# Fitting a nanobody to an acyl carrier protein

How does a binder grip a surface whose nonpolar patches lie among charged side chains? This site on a Streptomyces acyl carrier protein mixes leucines, a phenylalanine and exposed helical glycines with many carboxylates and an arginine. Covering it means balancing close packing against the cost of stripping water from charges.

Target: MDTIDPTDSLAVVAAAIAGEVEIATAELDLDCPIRSIPGLESVKLLRAIAEIERVRSVAIPDDFLFEAETARELAGLIEGLPKESS

Starting nanobody: QVQLQESGGGLVQAGGSLRLSCAASGRIFSIINMGWYRQAPGKERELVATILESGRTVYADSVRGRFTIARDNAKNTVYLQMNSLNPEDTAVYYCNAYIADESGLSGTAYWGQGTQVTVSS

Computed backbone of the complex, before any changes:
């Protein structure tokens, strides 16, 4: 079982997406376009986003998915988000 | 370890321009994104502009069309050209970089010390 630092946005994003497409996190290509990841249809992507929001305690603006081309870039945008107040 | 050094801030009249620089130094494997946040007194820190690995840029709505971010990859440096400044742009501007480690599976955020920008009316 992988140990994931919940404050490391790259690790959290990678684990959420890899989990939806059922591969090991280390096997995910963080640098290919998100829409090119095998098996990552819209529903799975939305579930991954929801998991990331839960783990990082952030609200991810919808347009981040248009601005970021890769999972790595998405993680960078998420890293800068403020935590949601409770 | 990575360090970010900002420069270029100062006092400027409304309608004027400033150009901020931020250079990253140290052991840098991969910069995921690099850019600027700002914090005015009594307000929360907010994104101003960042440039992504692909070269794509993201701007806050309040600065779109007035500010331009650019990157010099050879120097690991980003620049923020700020035009048509108004008093509401007064803040401390912080450089930020999110940098992946050698594995590419973990990232760390780095912040500069901040540079004051003051726009007088």
């Amino acid at each position: 079982m992988d140990t994931i630092d919940p404050t490391d946005s790259l690790a959290v994003v990678a684990a959420a997406i890899a989990g939806e497409v059922e591969i090991a996190t280390a096997e995910l290509d963080l640098d290919c376009p998100i829409r090119s990841i095998p098996g990552l249809e819209s529903v799975k992507l939305l579930r991954a986003i929801a998991e990331i929001e839960r783990v990082r305690s952030v609200a991810i603006p919808d347009d981040f998915l248009f601005e970021a081309e890769t999972a790595r870039e998405l993680a960078g945008l998420i890293e800068g988000l403020p935590k949601e107040s409770s | 370890q990575v360090q970010l050094q900002e420069s270029g801030g100062g006092l400027v009249q409304a309608g004027g321009s400033l150009r901020l620089s931020c250079a990253a130094s140290g052991r840098i494997f991969s910069i995921i994104n690099m850019g600027w946040y700002r914090q005015a007194p009594g307000k929360e820190r907010e994104l101003v502009a960042t440039i992504l690995e692909s070269g794509r840029t993201v701007y806050a709505d309040s600065v779109r069309g007035r500010f331009t971010i650019a990157r010099d990859n050879a120097k690991n440096t980003v620049y923020l050209q700020m035009n048509s400044l108004n008093p509401e742009d007064t803040a401390v501007y912080y450089c930020n970089a999110y940098i992946a480690d050698e594995s590419g599976l973990s990232g760390t955020a780095y912040w500069g010390q901040g540079t004051q920008v003051t726009v007088s009316s």

All structures and outcomes here are model predictions, untested by experiment. Numbering runs sequentially along each chain, without an antibody scheme. Each variant edits the nanobody and is compared with the reference, the best design so far.

## I32V, N33D, T50M

Q: What follows from I32V and N33D in CDR1, with T50M in CDR2?

A: The variant comes out far behind in the prediction. In the reference, I32 rests on target R72, N33 covers target G76, and T50 grazes target L77. The variant cannot be placed reliably. An added carboxylate near an acidic helix may hurt, but no edit is isolated.

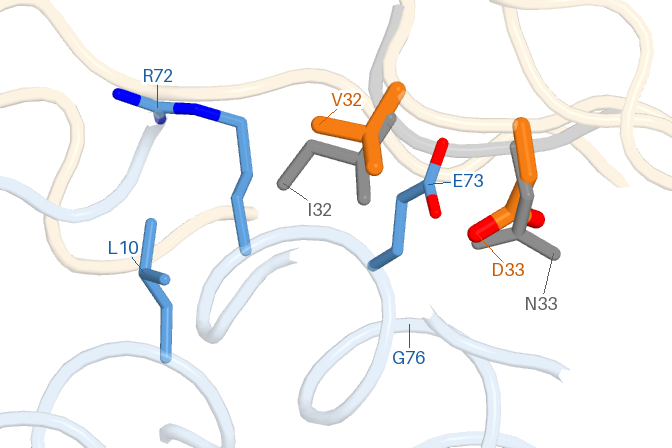
I32V and N33D overlaid on the reference pose near target R72, E73 and G76, with old side chains gray, new ones orange and target residues blue. Here and below, any dashes link polar atoms that lie close in one sampled model; the description keeps to bonds found in a majority of the models.

## I32D, L105H

Q: How does I32D fare with L105H in CDR3?

A: It underperforms badly in silico. D32 still lies against target R72, without a salt bridge, and H105, like the leucine, only brushes target L10 and L30. Binder R56 even gains a salt bridge to target E67, so the contacts do not explain the drop.

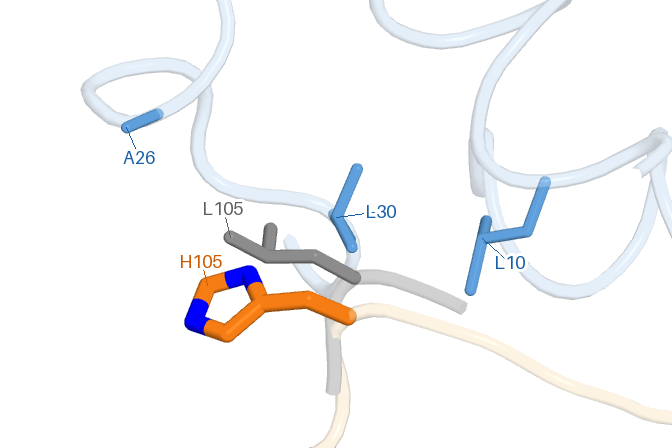
L105H beside target L10, A26 and L30.

## Y98N, G104V, G107K

Q: What do Y98N, G104V and G107K do to CDR3?

A: They put the variant far behind in the prediction, with no dependable placement. Reference Y98 hydrogen-bonds to target D8 and the S9 and L10 backbone while covering L10, A75, G76 and E79. The backbones of binder G104 and G107 bond to target R72 and D8, respectively. Asparagine probably cannot replace the ring, though the other edits may contribute.

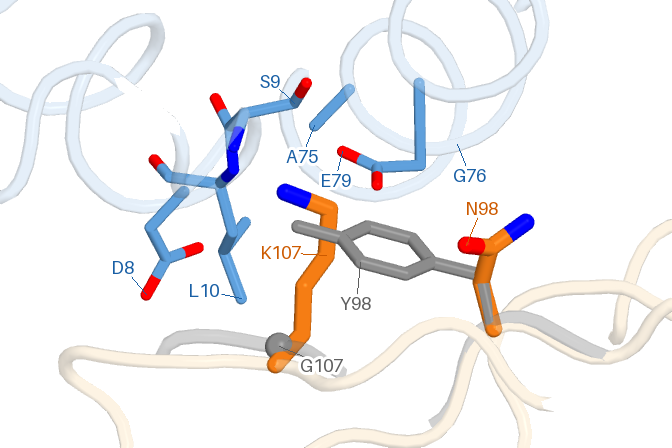
Y98N and G107K overlaid on the reference pose near target D8, L10, G76 and E79.

## G107Y

Q: What does G107Y do alone?

A: It underperforms in silico. Replacing glycine's backbone bond to target D8, Y107 hydrogen-bonds to D8 and the S9 and L10 backbone. Binder Y98 loses its bonds to target D8 and L10, and binder E53 its salt bridge to target R72. The tyrosines seem to compete for partners.

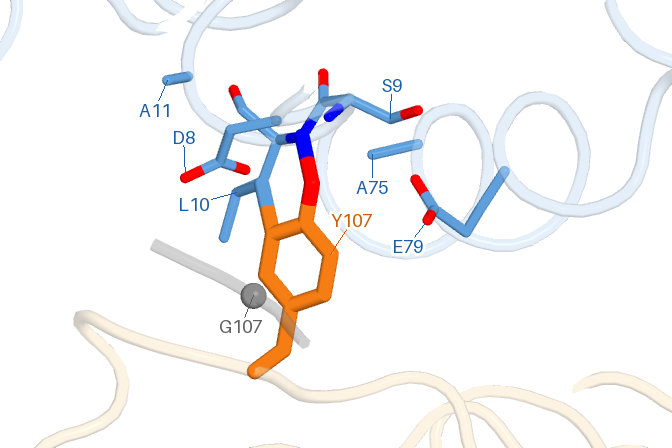
G107Y beside target D8, S9 and L10.

## L105K, S106E

Q: Where do L105K and S106E in CDR3 leave the design?

A: Ahead in the prediction, so this becomes the reference. K105 trades leucine's glancing contacts for a hydrogen bond to the target A26 backbone, while E106 gives up serine's bond to target D8. The new bond may outweigh the lost one, but neither edit is isolated.

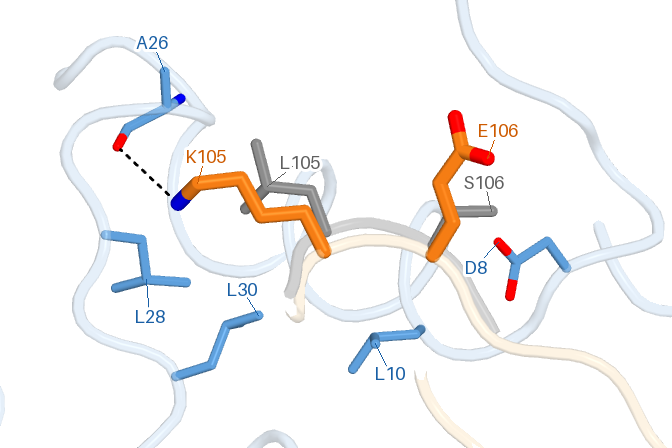
L105K and S106E near target D8, L10 and A26.

## S30R

Q: What does S30R in CDR1 change?

A: The variant comes out about level in the prediction, and the edit is not kept. S30 has no lasting target contact. R30 forms a salt bridge with target D31 but also presses against the positive target R72, so attraction and repulsion may cancel.

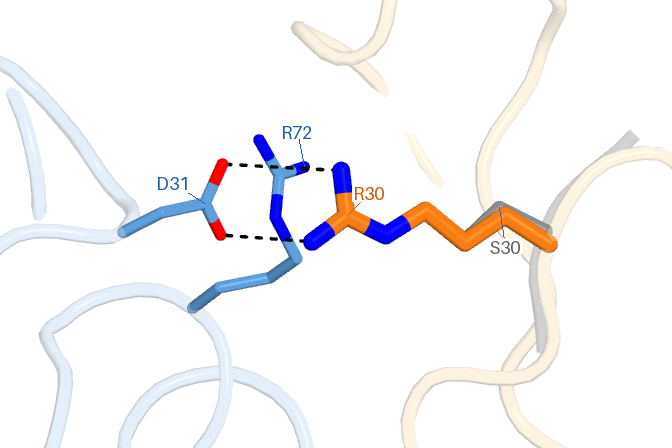
S30R beside target D31 and R72.

## N33T, S54W, R56D

Q: How does N33T fare with S54W and R56D in CDR2?

A: It underperforms heavily in silico and has no convincing binding geometry. Reference N33 covers target G76, S54 bonds to target E73 through backbone and side chain, and R56 bonds to the target E67 backbone. Losing the serine hydroxyl and putting aspartate beside a glutamate are both plausible costs.

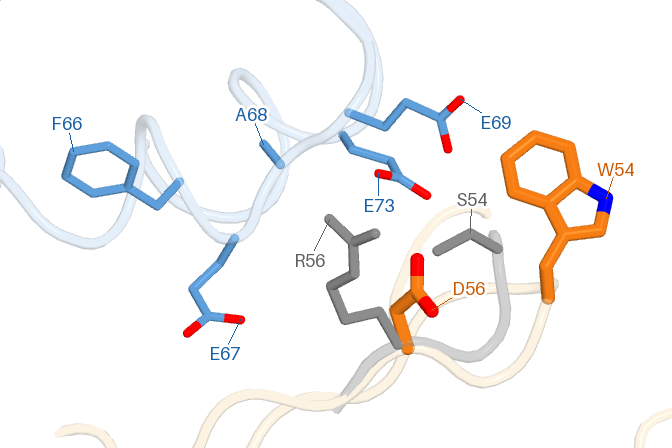
R56D and S54W overlaid on the reference pose near target E67, E69 and E73.

## S54D, V58Y

Q: What comes of S54D and V58Y, both in CDR2?

A: The variant comes out far behind in the prediction, its placement uncertain. D54 would offer a carboxylate where serine hydrogen-bonds to target E73, inviting repulsion. Y58 adds bulk where valine meets target E67. Either could be responsible.

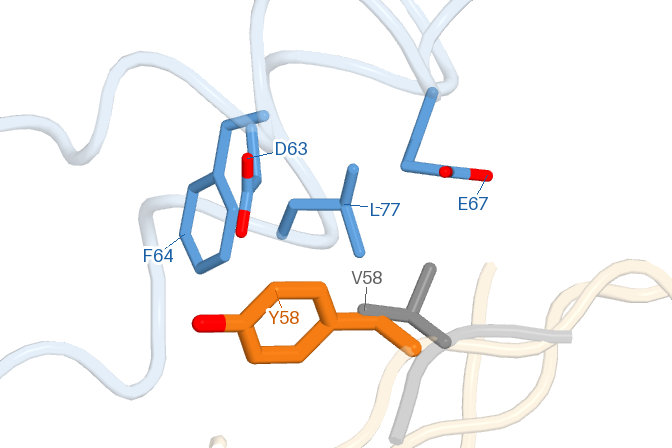
V58Y near target D63, F64, E67 and L77.

## Y98L, G104D, K105I

Q: What happens with Y98L, G104D and K105I in CDR3?

A: The variant underperforms severely in silico, without a trustworthy complex. Leucine lacks Y98's broad ring and hydroxyl, isoleucine cannot make K105's side-chain bond to target A26, and D104 adds charge where the backbone meets target R72. Their costs cannot be separated.

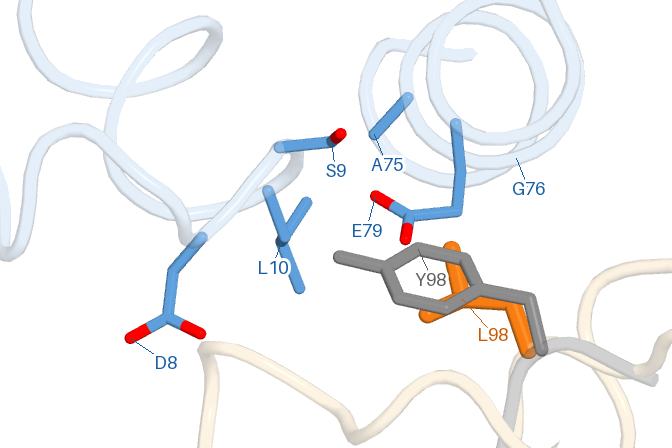
Y98L near target D8, L10, A75, G76 and E79.

## L52G, Y98L

Q: How does Y98L fare alongside L52G in CDR2?

A: Far behind in the prediction, with no settled placement. Reference L52 lies against target E73 and L77, and glycine removes that side chain entirely. Together with the loss of Y98's ring, this probably leaves the helix poorly covered.

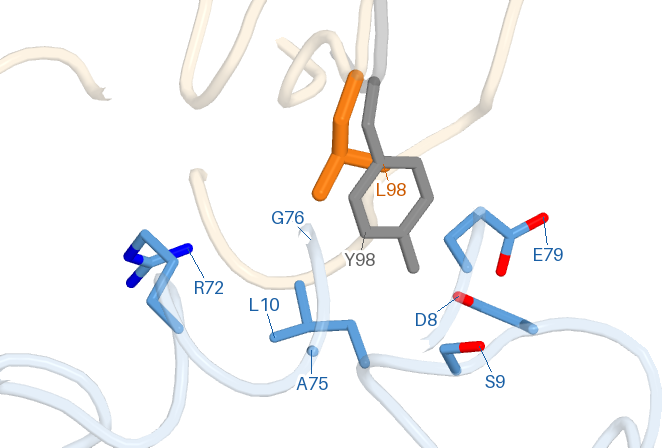
Y98L overlaid on the reference pose near target L10, A75, G76 and E79.

## A100L, K105E, E106S

Q: What do A100L, K105E and E106S in CDR3 yield?

A: The variant outperforms the reference in silico and replaces it. L100 settles against target R72, which alanine scarcely reaches. E105 loses lysine's bond to target A26, and both it and the restored S106 make only faint contacts. Binder I32 and E53 now touch target E73, while Y98 loses its bonds to the target backbone. Leucine's added packing is a plausible source of the gain, though it is not isolated.

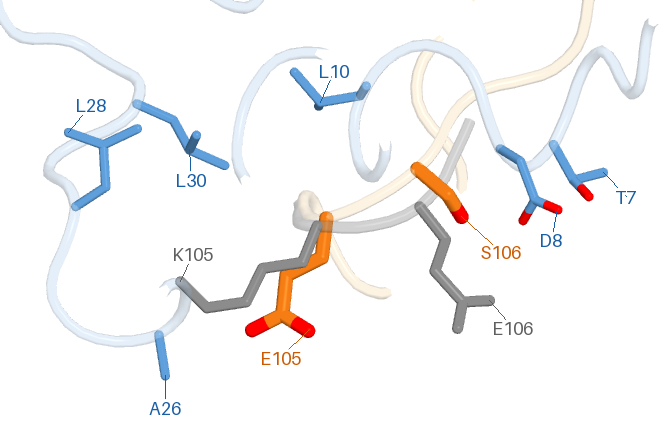
K105E and E106S near target T7, L10, A26 and L30.

## L52I, Y98I, E105L

Q: What is the effect of L52I, Y98I and E105L?

A: The variant comes out far behind in the prediction and cannot be positioned reliably. Reference L52 spans target E67, E73 and L77, and Y98 covers target A75, G76 and E79. Isoleucine branches close to the backbone and may fit either spot poorly. E105L, which restores the starting residue at a loose contact, is a less likely cause.

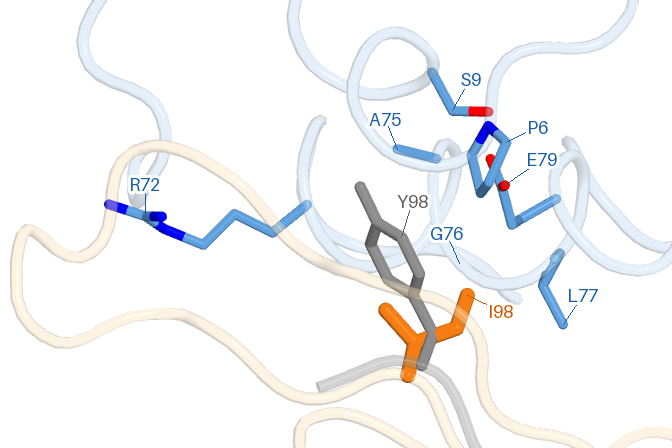
Y98I overlaid on the reference pose near target A75, G76 and E79.

## I32F

Q: What does I32F in CDR1 do alone?

A: It underperforms sharply in silico, leaving the complex ill defined. I32 nestles against target R72 and E73. Phenylalanine is also nonpolar, so its larger, rigid shape is the likely problem.

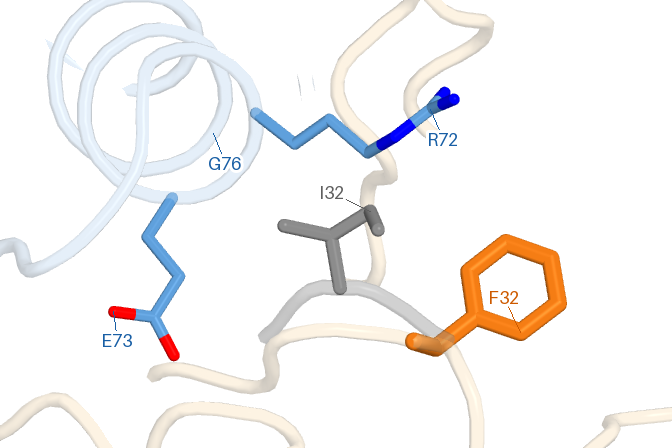
I32F overlaid on the reference pose near target R72, E73 and G76.

## S30R

Q: How does S30R fare on the present reference?

A: It comes out ahead in the prediction and is carried forward. Where serine makes no stable contact, R30 again forms a salt bridge with target D31. It stays near target R72 but no longer presses against it, and binder R56 gains a salt bridge to target E67. The edit's value appears to depend on the CDR3 changes made since its earlier appearance.

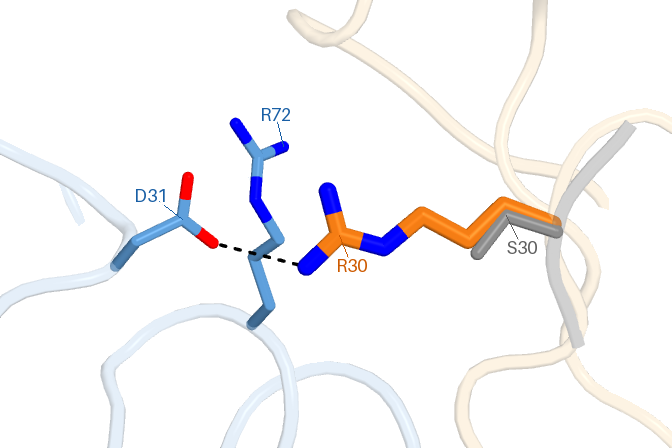
S30R with target D31 and R72.

## I32Y, L52K, G104E

Q: What results from I32Y, L52K and G104E?

A: The variant lands far behind in the prediction, without a credible placement. Y32 puts another ring at isoleucine's contact with target R72 and E73. K52 brings charge to leucine's contact with target L77, and E104 to the backbone contact with target R72. The ring is suspect after I32F, but all three may matter.

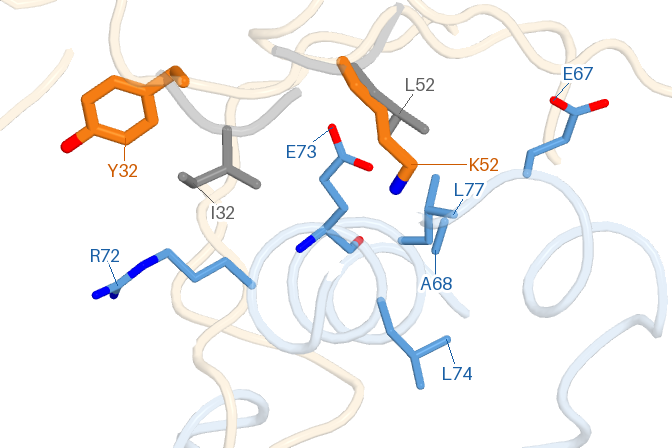
L52K and I32Y overlaid on the reference pose near target E67, R72, E73 and L77.

## G104L

Q: What does G104L in CDR3 do alone?

A: It performs about the same in silico and is not adopted. L104 keeps glycine's backbone hydrogen bond to target R72, which needs no particular side chain. Glycine is therefore not essential here.

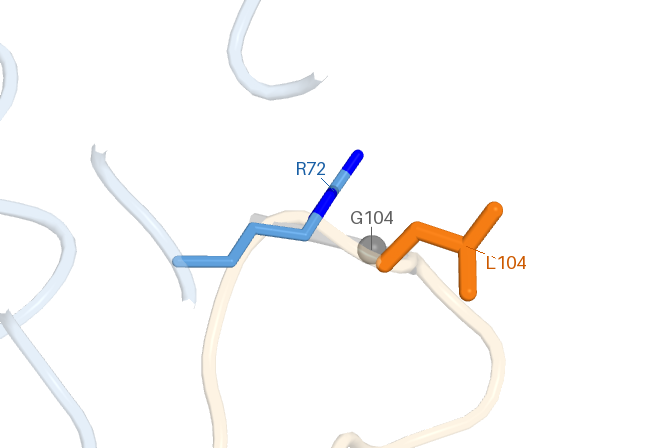
G104L beside target R72.

## V58Y, L100Q

Q: How does V58Y combine with L100Q?

A: The pair underperforms by a wide margin in silico. V58 touches target F64, E67 and L77, whereas Y58 meets D63 and F64. Binder L47 loses target F64, and binder L52 loses target E67. Q100 keeps leucine's contact with target R72 and adds a hydrogen bond. Disturbed packing around Y58 may be the cost, though neither edit is isolated.

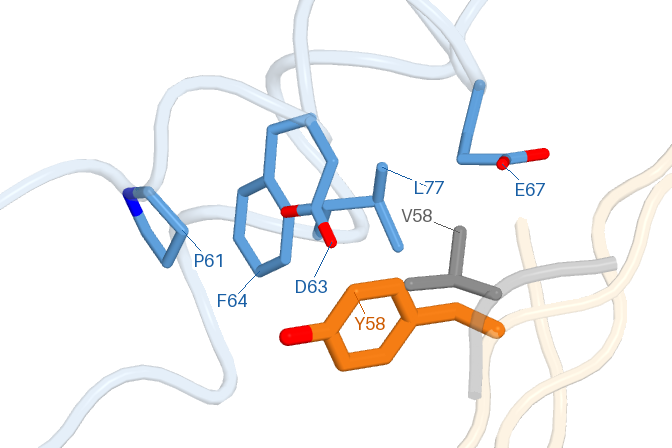
V58Y among target D63, F64, E67 and L77.

## The resulting design

The best design carries S30R, A100L and L105E relative to the start. It comes out far ahead of that start in the prediction, with a confidently modelled interface.

Final nanobody: QVQLQESGGGLVQAGGSLRLSCAASGRIFRIINMGWYRQAPGKERELVATILESGRTVYADSVRGRFTIARDNAKNTVYLQMNSLNPEDTAVYYCNAYILDESGESGTAYWGQGTQVTVSS

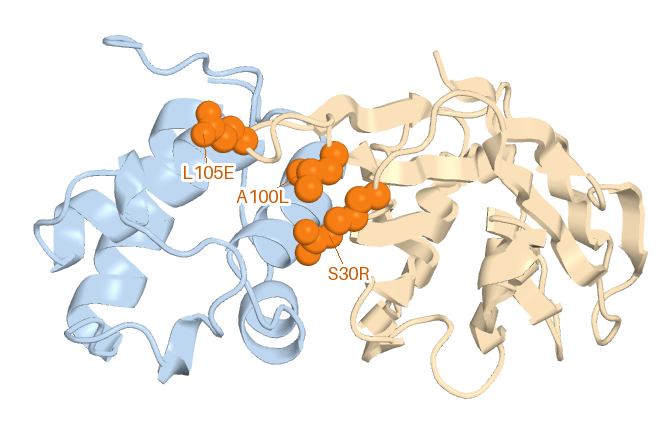
The final complex, with the target pale blue, the binder pale orange and side chains that differ from the start as orange spheres.

## What this target wants

The predictions favor close coverage of the target helix from R72 to G80. Binder I32 and L100 supply aliphatic packing against target R72, while N33 and Y98 cover target G76. Binder L47, L52 and V58 cover the patch around target F64 and L77, and framework Y37, R45 and W111 meet target G80.

For the carboxylates, the predictions favor a small hydrogen-bond donor at binder 54 for target E73, and arginines at binder 56 and 30 for target E67 and D31, the latter depending on context. Binder 104 accepts glycine or leucine, and 105 accepts either charge.

The clearest things to avoid are phenylalanine at binder 32 and tyrosine at 107. Replacing L52 or Y98, putting tyrosine at 58, or adding acids at 33, 54 or 56 also looks unfavorable, although that evidence comes only from combined edits.